# A nanobody against a gamma-butyrobetaine hydroxylase-like domain

## The covered surface

The nanobody covered a largely hydrophobic patch of strands and an adjoining loop, with an exposed backbone edge on one side and a glutamate on the other. This surface belonged to a gamma-butyrobetaine hydroxylase-like N-terminal domain-containing protein from Burkholderiaceae. All structures were predicted by computer, and all outcomes were calculated from their interfaces rather than measured.

Target sequence: MTAPTELVLDHAARALTLRWADGGTQRIDYARLRRACPCAACRALRRRGMVVVAPADLTLAGVEPVGYGICVAFGDGHARGIYPWAYLAELRDDGENAPIDASCADV

Starting nanobody: QVQLQESGGGLVQPGGSLRLSCAASGFTFDDSAMSWVRQAPGEGREWVSVISRALPEPYYVDSVKGRFTIARDNVKNTLYLLMDSLKSDDTAVYYCAKSTFDDSGTLREYWGQGTQVTVSS

In silico complex, binder last:
Amino acid sequence: MTAPTELVLDHAARALTLRWADGGTQRIDYARLRRACPCAACRALRRRGMVVVAPADLTLAGVEPVGYGICVAFGDGHARGIYPWAYLAELRDDGENAPIDASCADV
Amino acid sequence: QVQLQESGGGLVQPGGSLRLSCAASGFTFDDSAMSWVRQAPGEGREWVSVISRALPEPYYVDSVKGRFTIARDNVKNTLYLLMDSLKSDDTAVYYCAKSTFDDSGTLREYWGQGTQVTVSS
């Protein structure tokens, strides 16, 4: 798993920005991050074809780096997501689709 | 100011054991995510293990699972890595690391000076 060379939380824009070792940059809105949460409950919803709802004005209650990724607590009270760097890289500007399975979320 | 000081490295034969220590100061230790990271000659840094309140259990890279144990002592502000069944592939400089977000929201990483672990027959 390759960590970004830079990660910045832009709370005013409600998004995070990453720079990768290859020089690529990425921006992920907090609402999209919430919709793509890789915890077991959210993955189960997506496998059933259900939509994880996230308001456009969603805030982060906390973010903690965990070496191989970040652990995110959202302002809606959902705090179960651990996002590995590879999973974050997969959330590029490819629309609203989130990976159905995350490699770090073993059950 | 954050200060991290590793110790306990050395030369050991395959199958041997070592305990690494990291003395920490300048931050609230028991609230922090702490890591062991290693770097072998000519290679990038690899996260070996992470202990954090955000994790239901410590993280280990697959190559060390069942052999290494991360622990912390919040009274002594010390992070440990207990290494058993050492292999030549474990030869590296081992760093204690702390990651945090600064006031601007930027991810910052702090590193100790490292301690050398050499596993040779």

Numbering is sequential along each chain, with no antibody scheme applied.

In the starting model, binder Gly105 and Leu107 in CDR3 made backbone hydrogen bonds with target Leu9 and Leu7, while binder Phe101 lay against target Leu7, Leu9, Val63 and Pro65. CDR1, CDR2 and framework Trp47 covered the target stretch from Glu64 to Tyr68. Each trial was compared with the parent sequence, meaning the best design up to that point.

## CDR3 and neighbouring CDR1

Trial 1, Ser99Gly/Gly105Asp, was predicted to bind better. Glycine at 99 gave up most of the serine's contact with target Pro65. Binder Asp105 kept the backbone hydrogen bond to target Leu9 and added packing against it. That packing was a plausible source of the gain, although this trial alone could not separate the two CDR3 substitutions. Both entered the parent sequence.

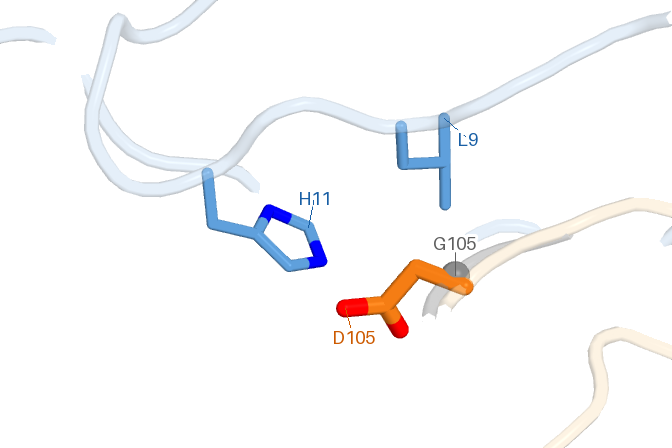
Gly105Asp beside target Leu9 and His11, with old side chains in gray, new ones in orange and target residues in blue. Here and below, any dashes link polar atoms that lie close in one sampled model; only those that persist from model to model count as bonds in the text.

In trial 2, Thr106Asn/Leu107Gly made the modelled interaction far weaker. Binder Thr106 had rested on target Val8, and Leu107 had lain against target Leu7, Pro65 and Trp85. The variant could not be placed reliably, so its contacts were unknown. Glycine removes a hydrophobic side chain and loosens the backbone, which may have undone the strand pairing, though the asparagine could also have contributed.

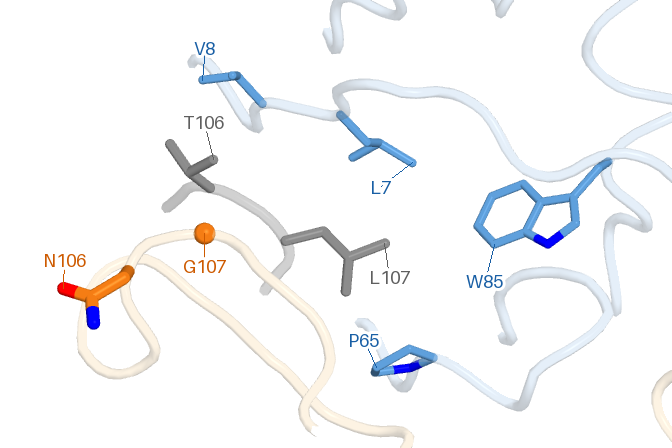
Leu107Gly and Thr106Asn laid onto the parent's pose, with target Leu7, Val8, Pro65 and Trp85.

Ala33Met/Thr106Ala, in trial 3, was predicted to be tolerated, leaving binding about unchanged. In CDR1, methionine lay against target Pro65 and Val66, whereas alanine had contacted Glu64 and hydrogen-bonded to it through the backbone. Binder Arg53 gained a salt bridge to target Glu64, but Ala106 only grazed target Leu7 and Val8. Gains and losses may have cancelled, and the parent sequence was kept.

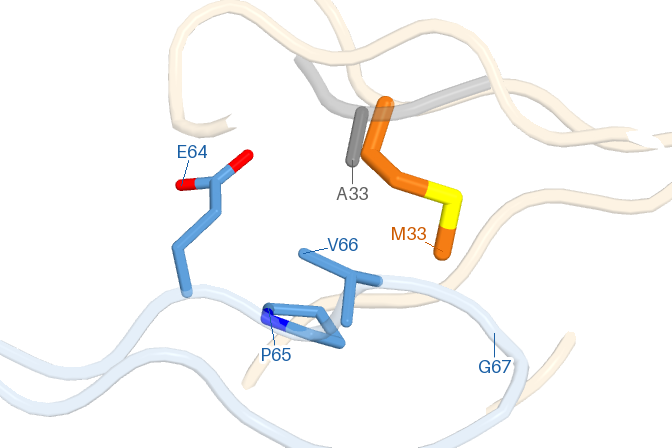
Ala33Met with target Glu64, Pro65, Val66 and Gly67.

With Gly99Ser in trial 4, the modelled interaction got stronger. Serine restored packing on target Pro65. Nearby, binder Ala33 also met that proline, Ser52 hydrogen-bonded to its backbone, and Arg53 settled against target Glu64. A small side chain at 99 thus seemed to help seat the neighbouring loops. This variant became the parent sequence, and since it differed from the start only by Gly105Asp, the earlier gain could be assigned to the aspartate.

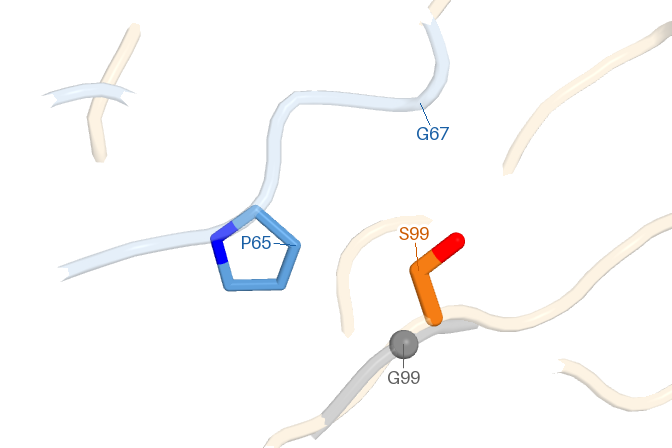
Gly99Ser with target Pro65 and Gly67.

## CDR2 and the loops beside it

Trial 5, Arg53Lys/Leu55Asn, was predicted to bind far worse. Lysine kept the positive charge, yet arginine's packing and salt bridge with target Glu64 gave way to a backbone hydrogen bond. The polar Asn55 lost leucine's contact with target Val66. The binder also shifted, separating its Ala33 and Ser52 from target Pro65 and its Ala54 from target Cys71. Either substitution could have caused the movement.

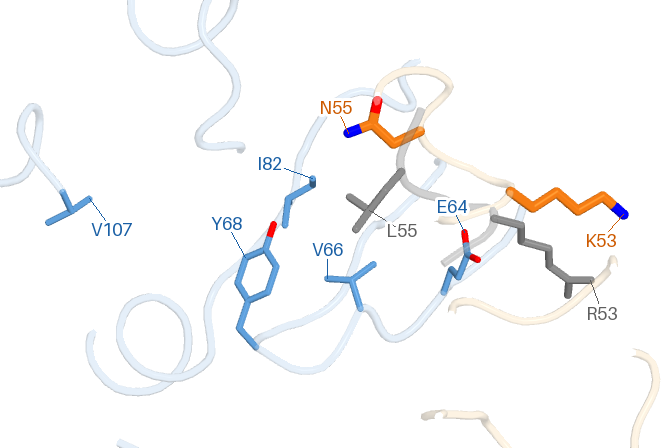
Leu55Asn and Arg53Lys with target Glu64, Val66, Tyr68, Ile82 and Val107.

Leu55Lys alone, in trial 6, weakened the modelled interaction. Lysine lay against target Ile82 instead of Val66. The backbones of binder Arg53 and Ala54 gained hydrogen bonds to target Glu64, but Arg53 stopped packing there, and binder Ala33 and Ser52 lost their hold on target Pro65. Together with the asparagine variant, this suggested that position 55 suited a hydrophobic side chain facing the target valine.

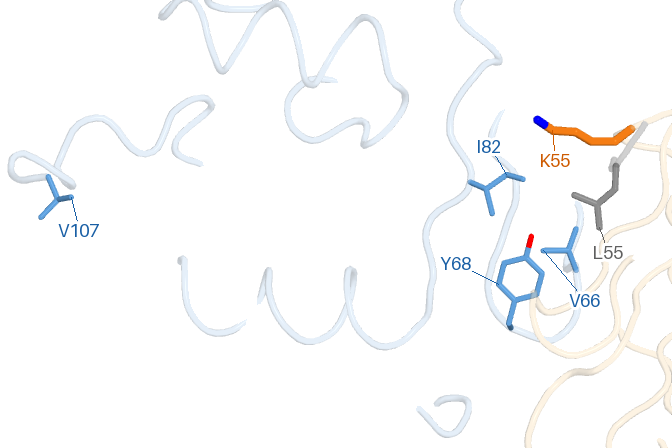
Leu55Lys with target Val66, Tyr68, Ile82 and Val107.

Trial 7 introduced Ala33Leu/Ala54Arg and was predicted to be severely damaging. In the parent sequence, Ala33 had touched target Pro65, and Ala54 had fitted against target Glu64 and Cys71. No dependable pose emerged for the variant. Crowding was a possible cause, particularly at 54, since a bulky methionine had been tolerated at 33 in an earlier background.

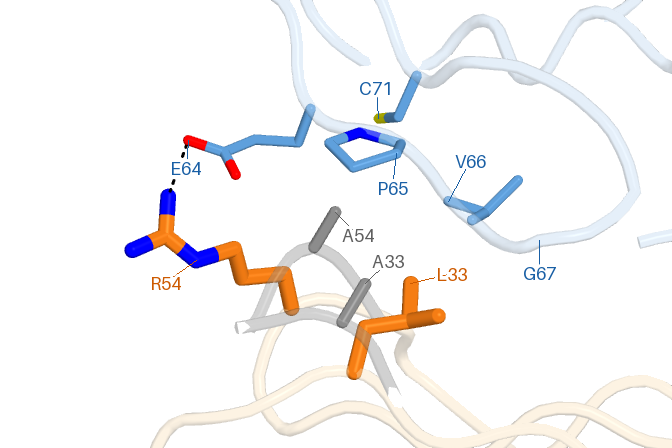
Ala54Arg and Ala33Leu with target Glu64, Pro65, Val66, Gly67 and Cys71.

Ser52Lys/Phe101His, in trial 8, was also predicted to bind much worse. Its placement on the target was uncertain, leaving only the old contacts as a guide. Binder Ser52 had bonded to the backbone of target Pro65, and Phe101 had sat among target Leu7, Leu9, Val63, Pro65 and Ile70. Lysine was probably too long to replace the serine, and the smaller, more polar histidine probably matched that hydrophobic cluster poorly.

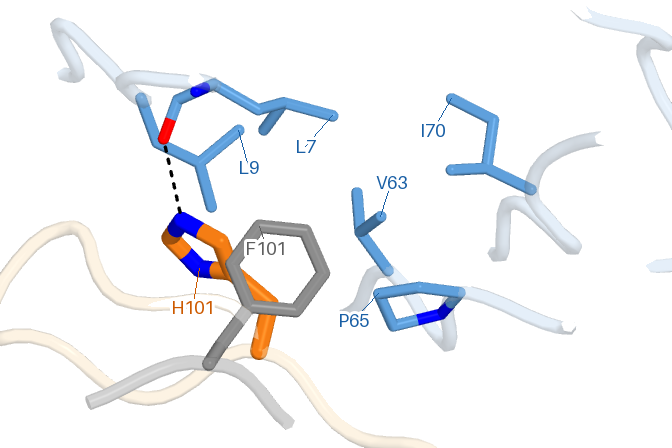
Phe101His with target Leu7, Leu9, Val63, Pro65 and Ile70.

## The target stretch from Glu64 to Tyr68

In trial 9, Ala33Thr/Tyr59Ala was predicted to be advantageous. Threonine kept alanine's contact with target Pro65, added a hydrogen bond to its backbone and reached Val66. With both a hydroxyl and a methyl group, it suits a site where exposed backbone lies beside nonpolar side chains. Binder Ala59 lost most of tyrosine's contact with target Tyr68, while binder Val50 gained contact with target Gly67. Both substitutions were carried into the parent sequence.

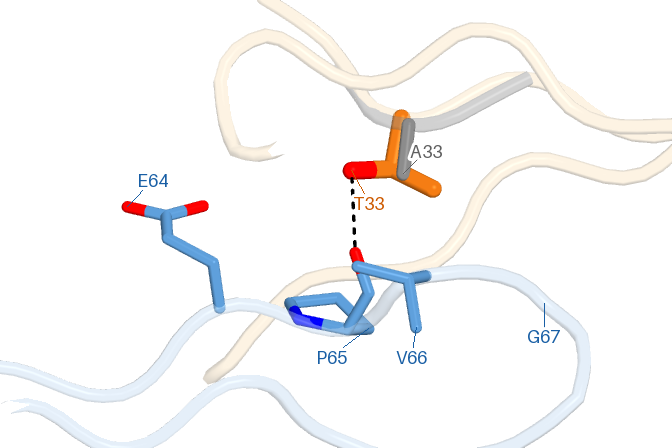
Ala33Thr with target Glu64, Pro65, Val66 and Gly67.

Ser52Phe, in trial 10, made the modelled interaction weaker. The ring kept contact with target Val66 and reached Ile82, but could not replace serine's hydrogen bond to the Pro65 backbone. Binder Thr33 also left that proline and bonded to target Glu64 instead. The added hydrophobic contact apparently did not repay the lost backbone bonds.

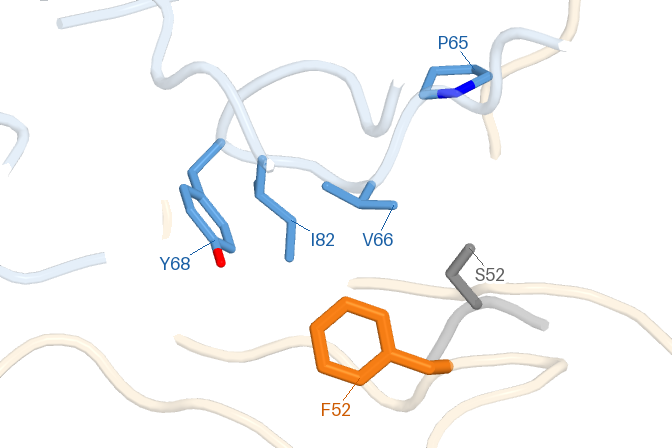
Ser52Phe with target Pro65, Val66, Tyr68 and Ile82.

Trial 11, Thr33Val/Ala59Ile, was predicted to bind far worse. Valine resembles threonine in shape but lacks the hydroxyl, and it touched target Glu64 and Pro65 without a hydrogen bond. Binder Ser52 lost its bond to that proline too, and Val50 came away from target Gly67 and Tyr68. Binder Ile59 only brushed the target, so the missing hydroxyl seemed the likelier cause, though it was not isolated.

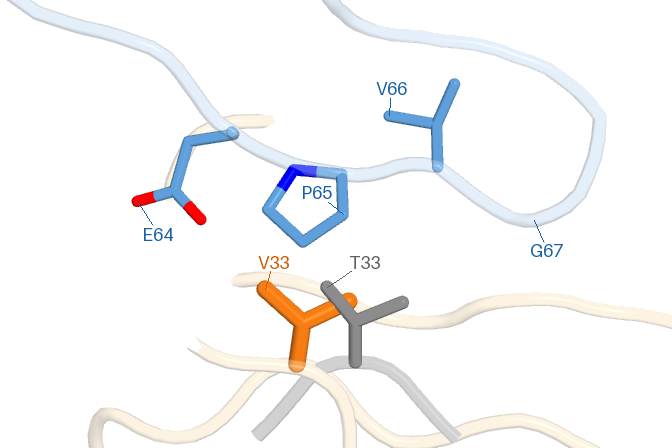
Thr33Val with target Glu64, Pro65, Val66 and Gly67.

With Ala54Tyr/Asp105Tyr in trial 12, the modelled interaction became much weaker. Binder Tyr54 still met target Glu64 and Cys71, but Tyr105 made its backbone bond with target Leu7 instead of Leu9. The pose moved, and binder Thr33 traded target Pro65 for Glu64. One or both rings may have found room only by displacing the binder.

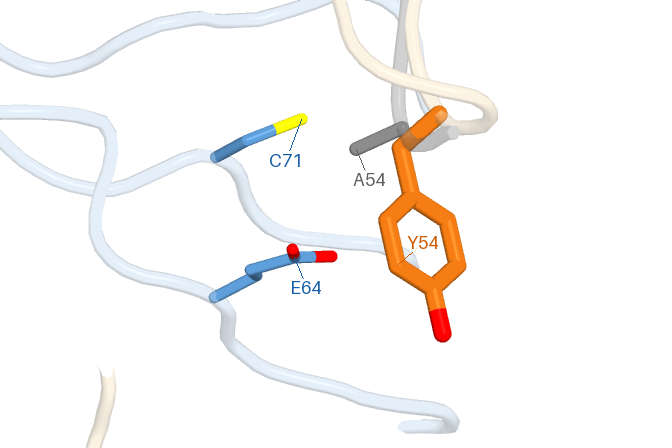
Ala54Tyr with target Glu64 and Cys71, the old binder laid onto the new pose.

## Around target Pro65

Thr33Arg/Val50Tyr, in trial 13, was predicted to be highly damaging. Arg33 exchanged threonine's contacts for a salt bridge with target Glu64, and Tyr50 bonded to the backbone of target Pro65 while losing Tyr68. Meanwhile, binder Ser52 lost its contacts with target Pro65 and Val66, and binder Arg53 no longer lay against the glutamate. The large side chains seemed to compete for partners that were already engaged.

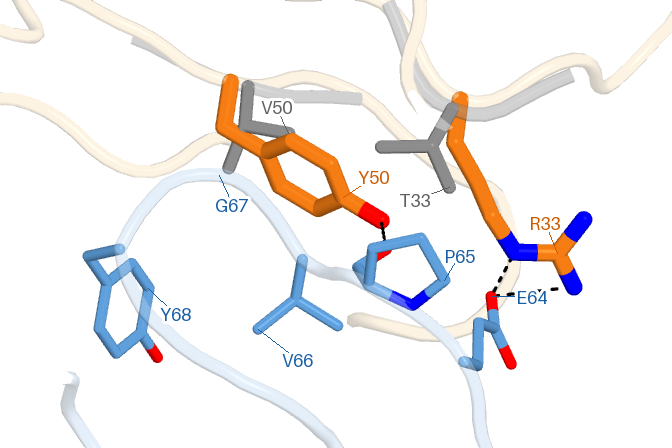
Val50Tyr and Thr33Arg with target Glu64, Pro65, Val66, Gly67 and Tyr68.

Trial 14 combined Val50Lys/Glu109Ser, and predicted binding was far worse. The model gave no trustworthy arrangement of the complex. Binder Val50 had sat against target Val66, Gly67 and Tyr68, whereas Glu109 had scarcely reached target Ala3. Forcing a long, charged lysine against the target loop was the more plausible problem, although an effect at 109 could not be excluded.

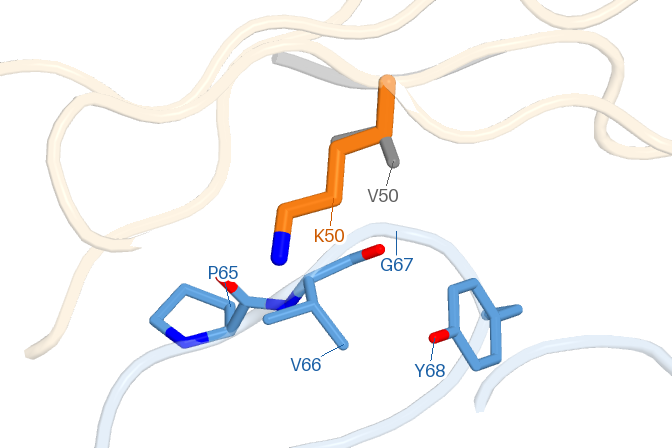
Val50Lys laid onto the parent's pose, with target Pro65, Val66, Gly67 and Tyr68.

In trial 15, Thr33Val/Arg53Glu greatly weakened the modelled interaction. Valine again touched target Pro65 without bonding to it, and binder Ser52 again lost its hydrogen bond. Glutamate at 53 made no lasting contact where arginine had formed a salt bridge, probably because target Glu64 repelled it. Both substitutions may have contributed.

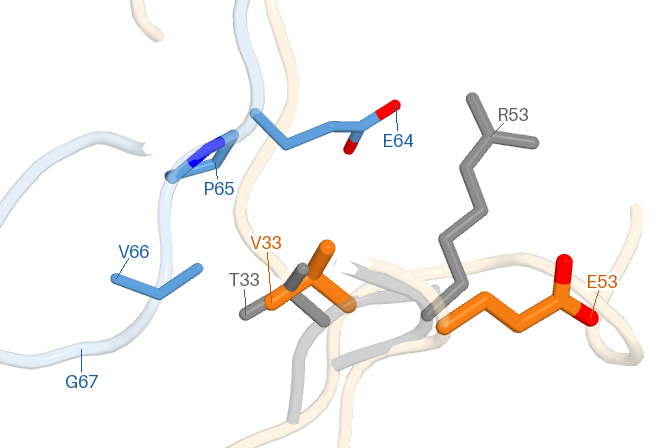
Thr33Val and Arg53Glu with target Glu64, Pro65, Val66 and Gly67.

Thr33Ala, in trial 16, was predicted to bind much worse. Alanine lost threonine's hydrogen bond and hardly reached target Pro65. Binder Ser52 also let go of target Pro65 and Val66, and Phe101 of target Ile70. This single substitution isolated the value of threonine and suggested that it, rather than Tyr59Ala, had driven the gain in trial 9.

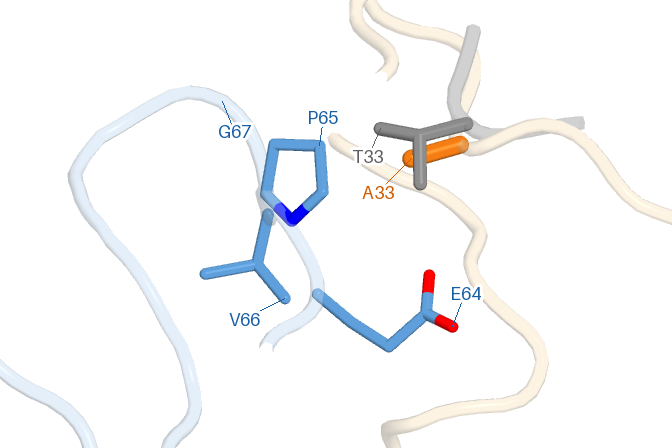
Thr33Ala with target Glu64, Pro65, Val66 and Gly67.

Trial 17, Ser99Tyr, was predicted to be strongly damaging. Tyrosine kept contact with target Pro65 and added Gly67, and binder Thr33 gained a bond to target Glu64. However, binder Ser52 lost its hydrogen bond, Arg53 its packing on target Glu64, and Phe101 its contact with target Ile70. The ring probably disturbed the seating of the loops, so position 99 appeared to need more than glycine but much less than tyrosine.

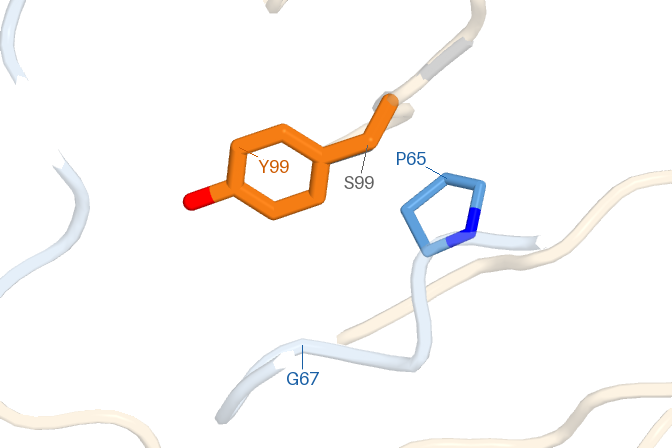
Ser99Tyr with target Pro65 and Gly67.

## The whole interface

The best design was the parent sequence established in trial 9. It carried Ala33Thr/Tyr59Ala/Gly105Asp and was predicted to bind far better than the start.

Final nanobody: QVQLQESGGGLVQPGGSLRLSCAASGFTFDDSTMSWVRQAPGEGREWVSVISRALPEPAYVDSVKGRFTIARDNVKNTLYLLMDSLKSDDTAVYYCAKSTFDDSDTLREYWGQGTQVTVSS

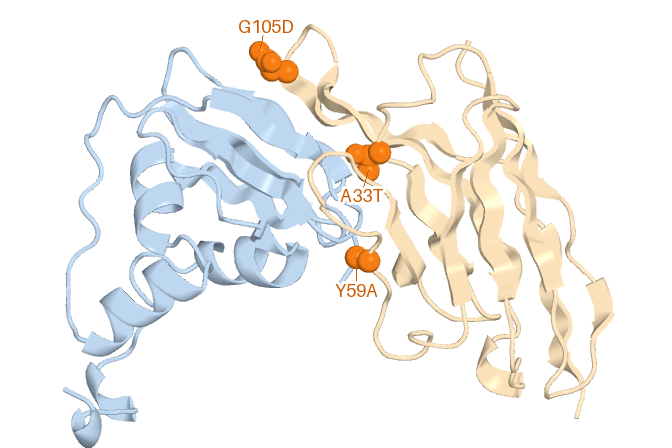
The final complex, with the target in pale blue, the binder in pale orange and side chains that differ from the start as orange spheres.

## What this surface asks of a binder

The predictions favored small hydroxyl side chains around target Pro65: binder Thr33 and Ser52 to bond with its backbone, and Ser99 to rest against it. In CDR2, they favored Arg53 opposite target Glu64, a compact Ala54, and hydrophobic Val50 and Leu55 against target Val66. An aromatic ring at binder position 59 was dispensable when Thr33 was present.

In CDR3, the preferred design placed Phe101 and Leu107 on the hydrophobic patch around target Leu7, and paired the backbones of Asp105 and Leu107 with the target strand. Support for binder positions 50, 53, 54, 101 and 107 came from contacts and paired substitutions, so it was less direct.

The predictions argued against bulky rings at binder positions 52 and 99, polar or charged replacements for the hydrophobic contacts, and a negative charge facing target Glu64. New contacts elsewhere did not compensate in any variant that lost the hydrogen bond from binder Ser52 to the backbone of target Pro65.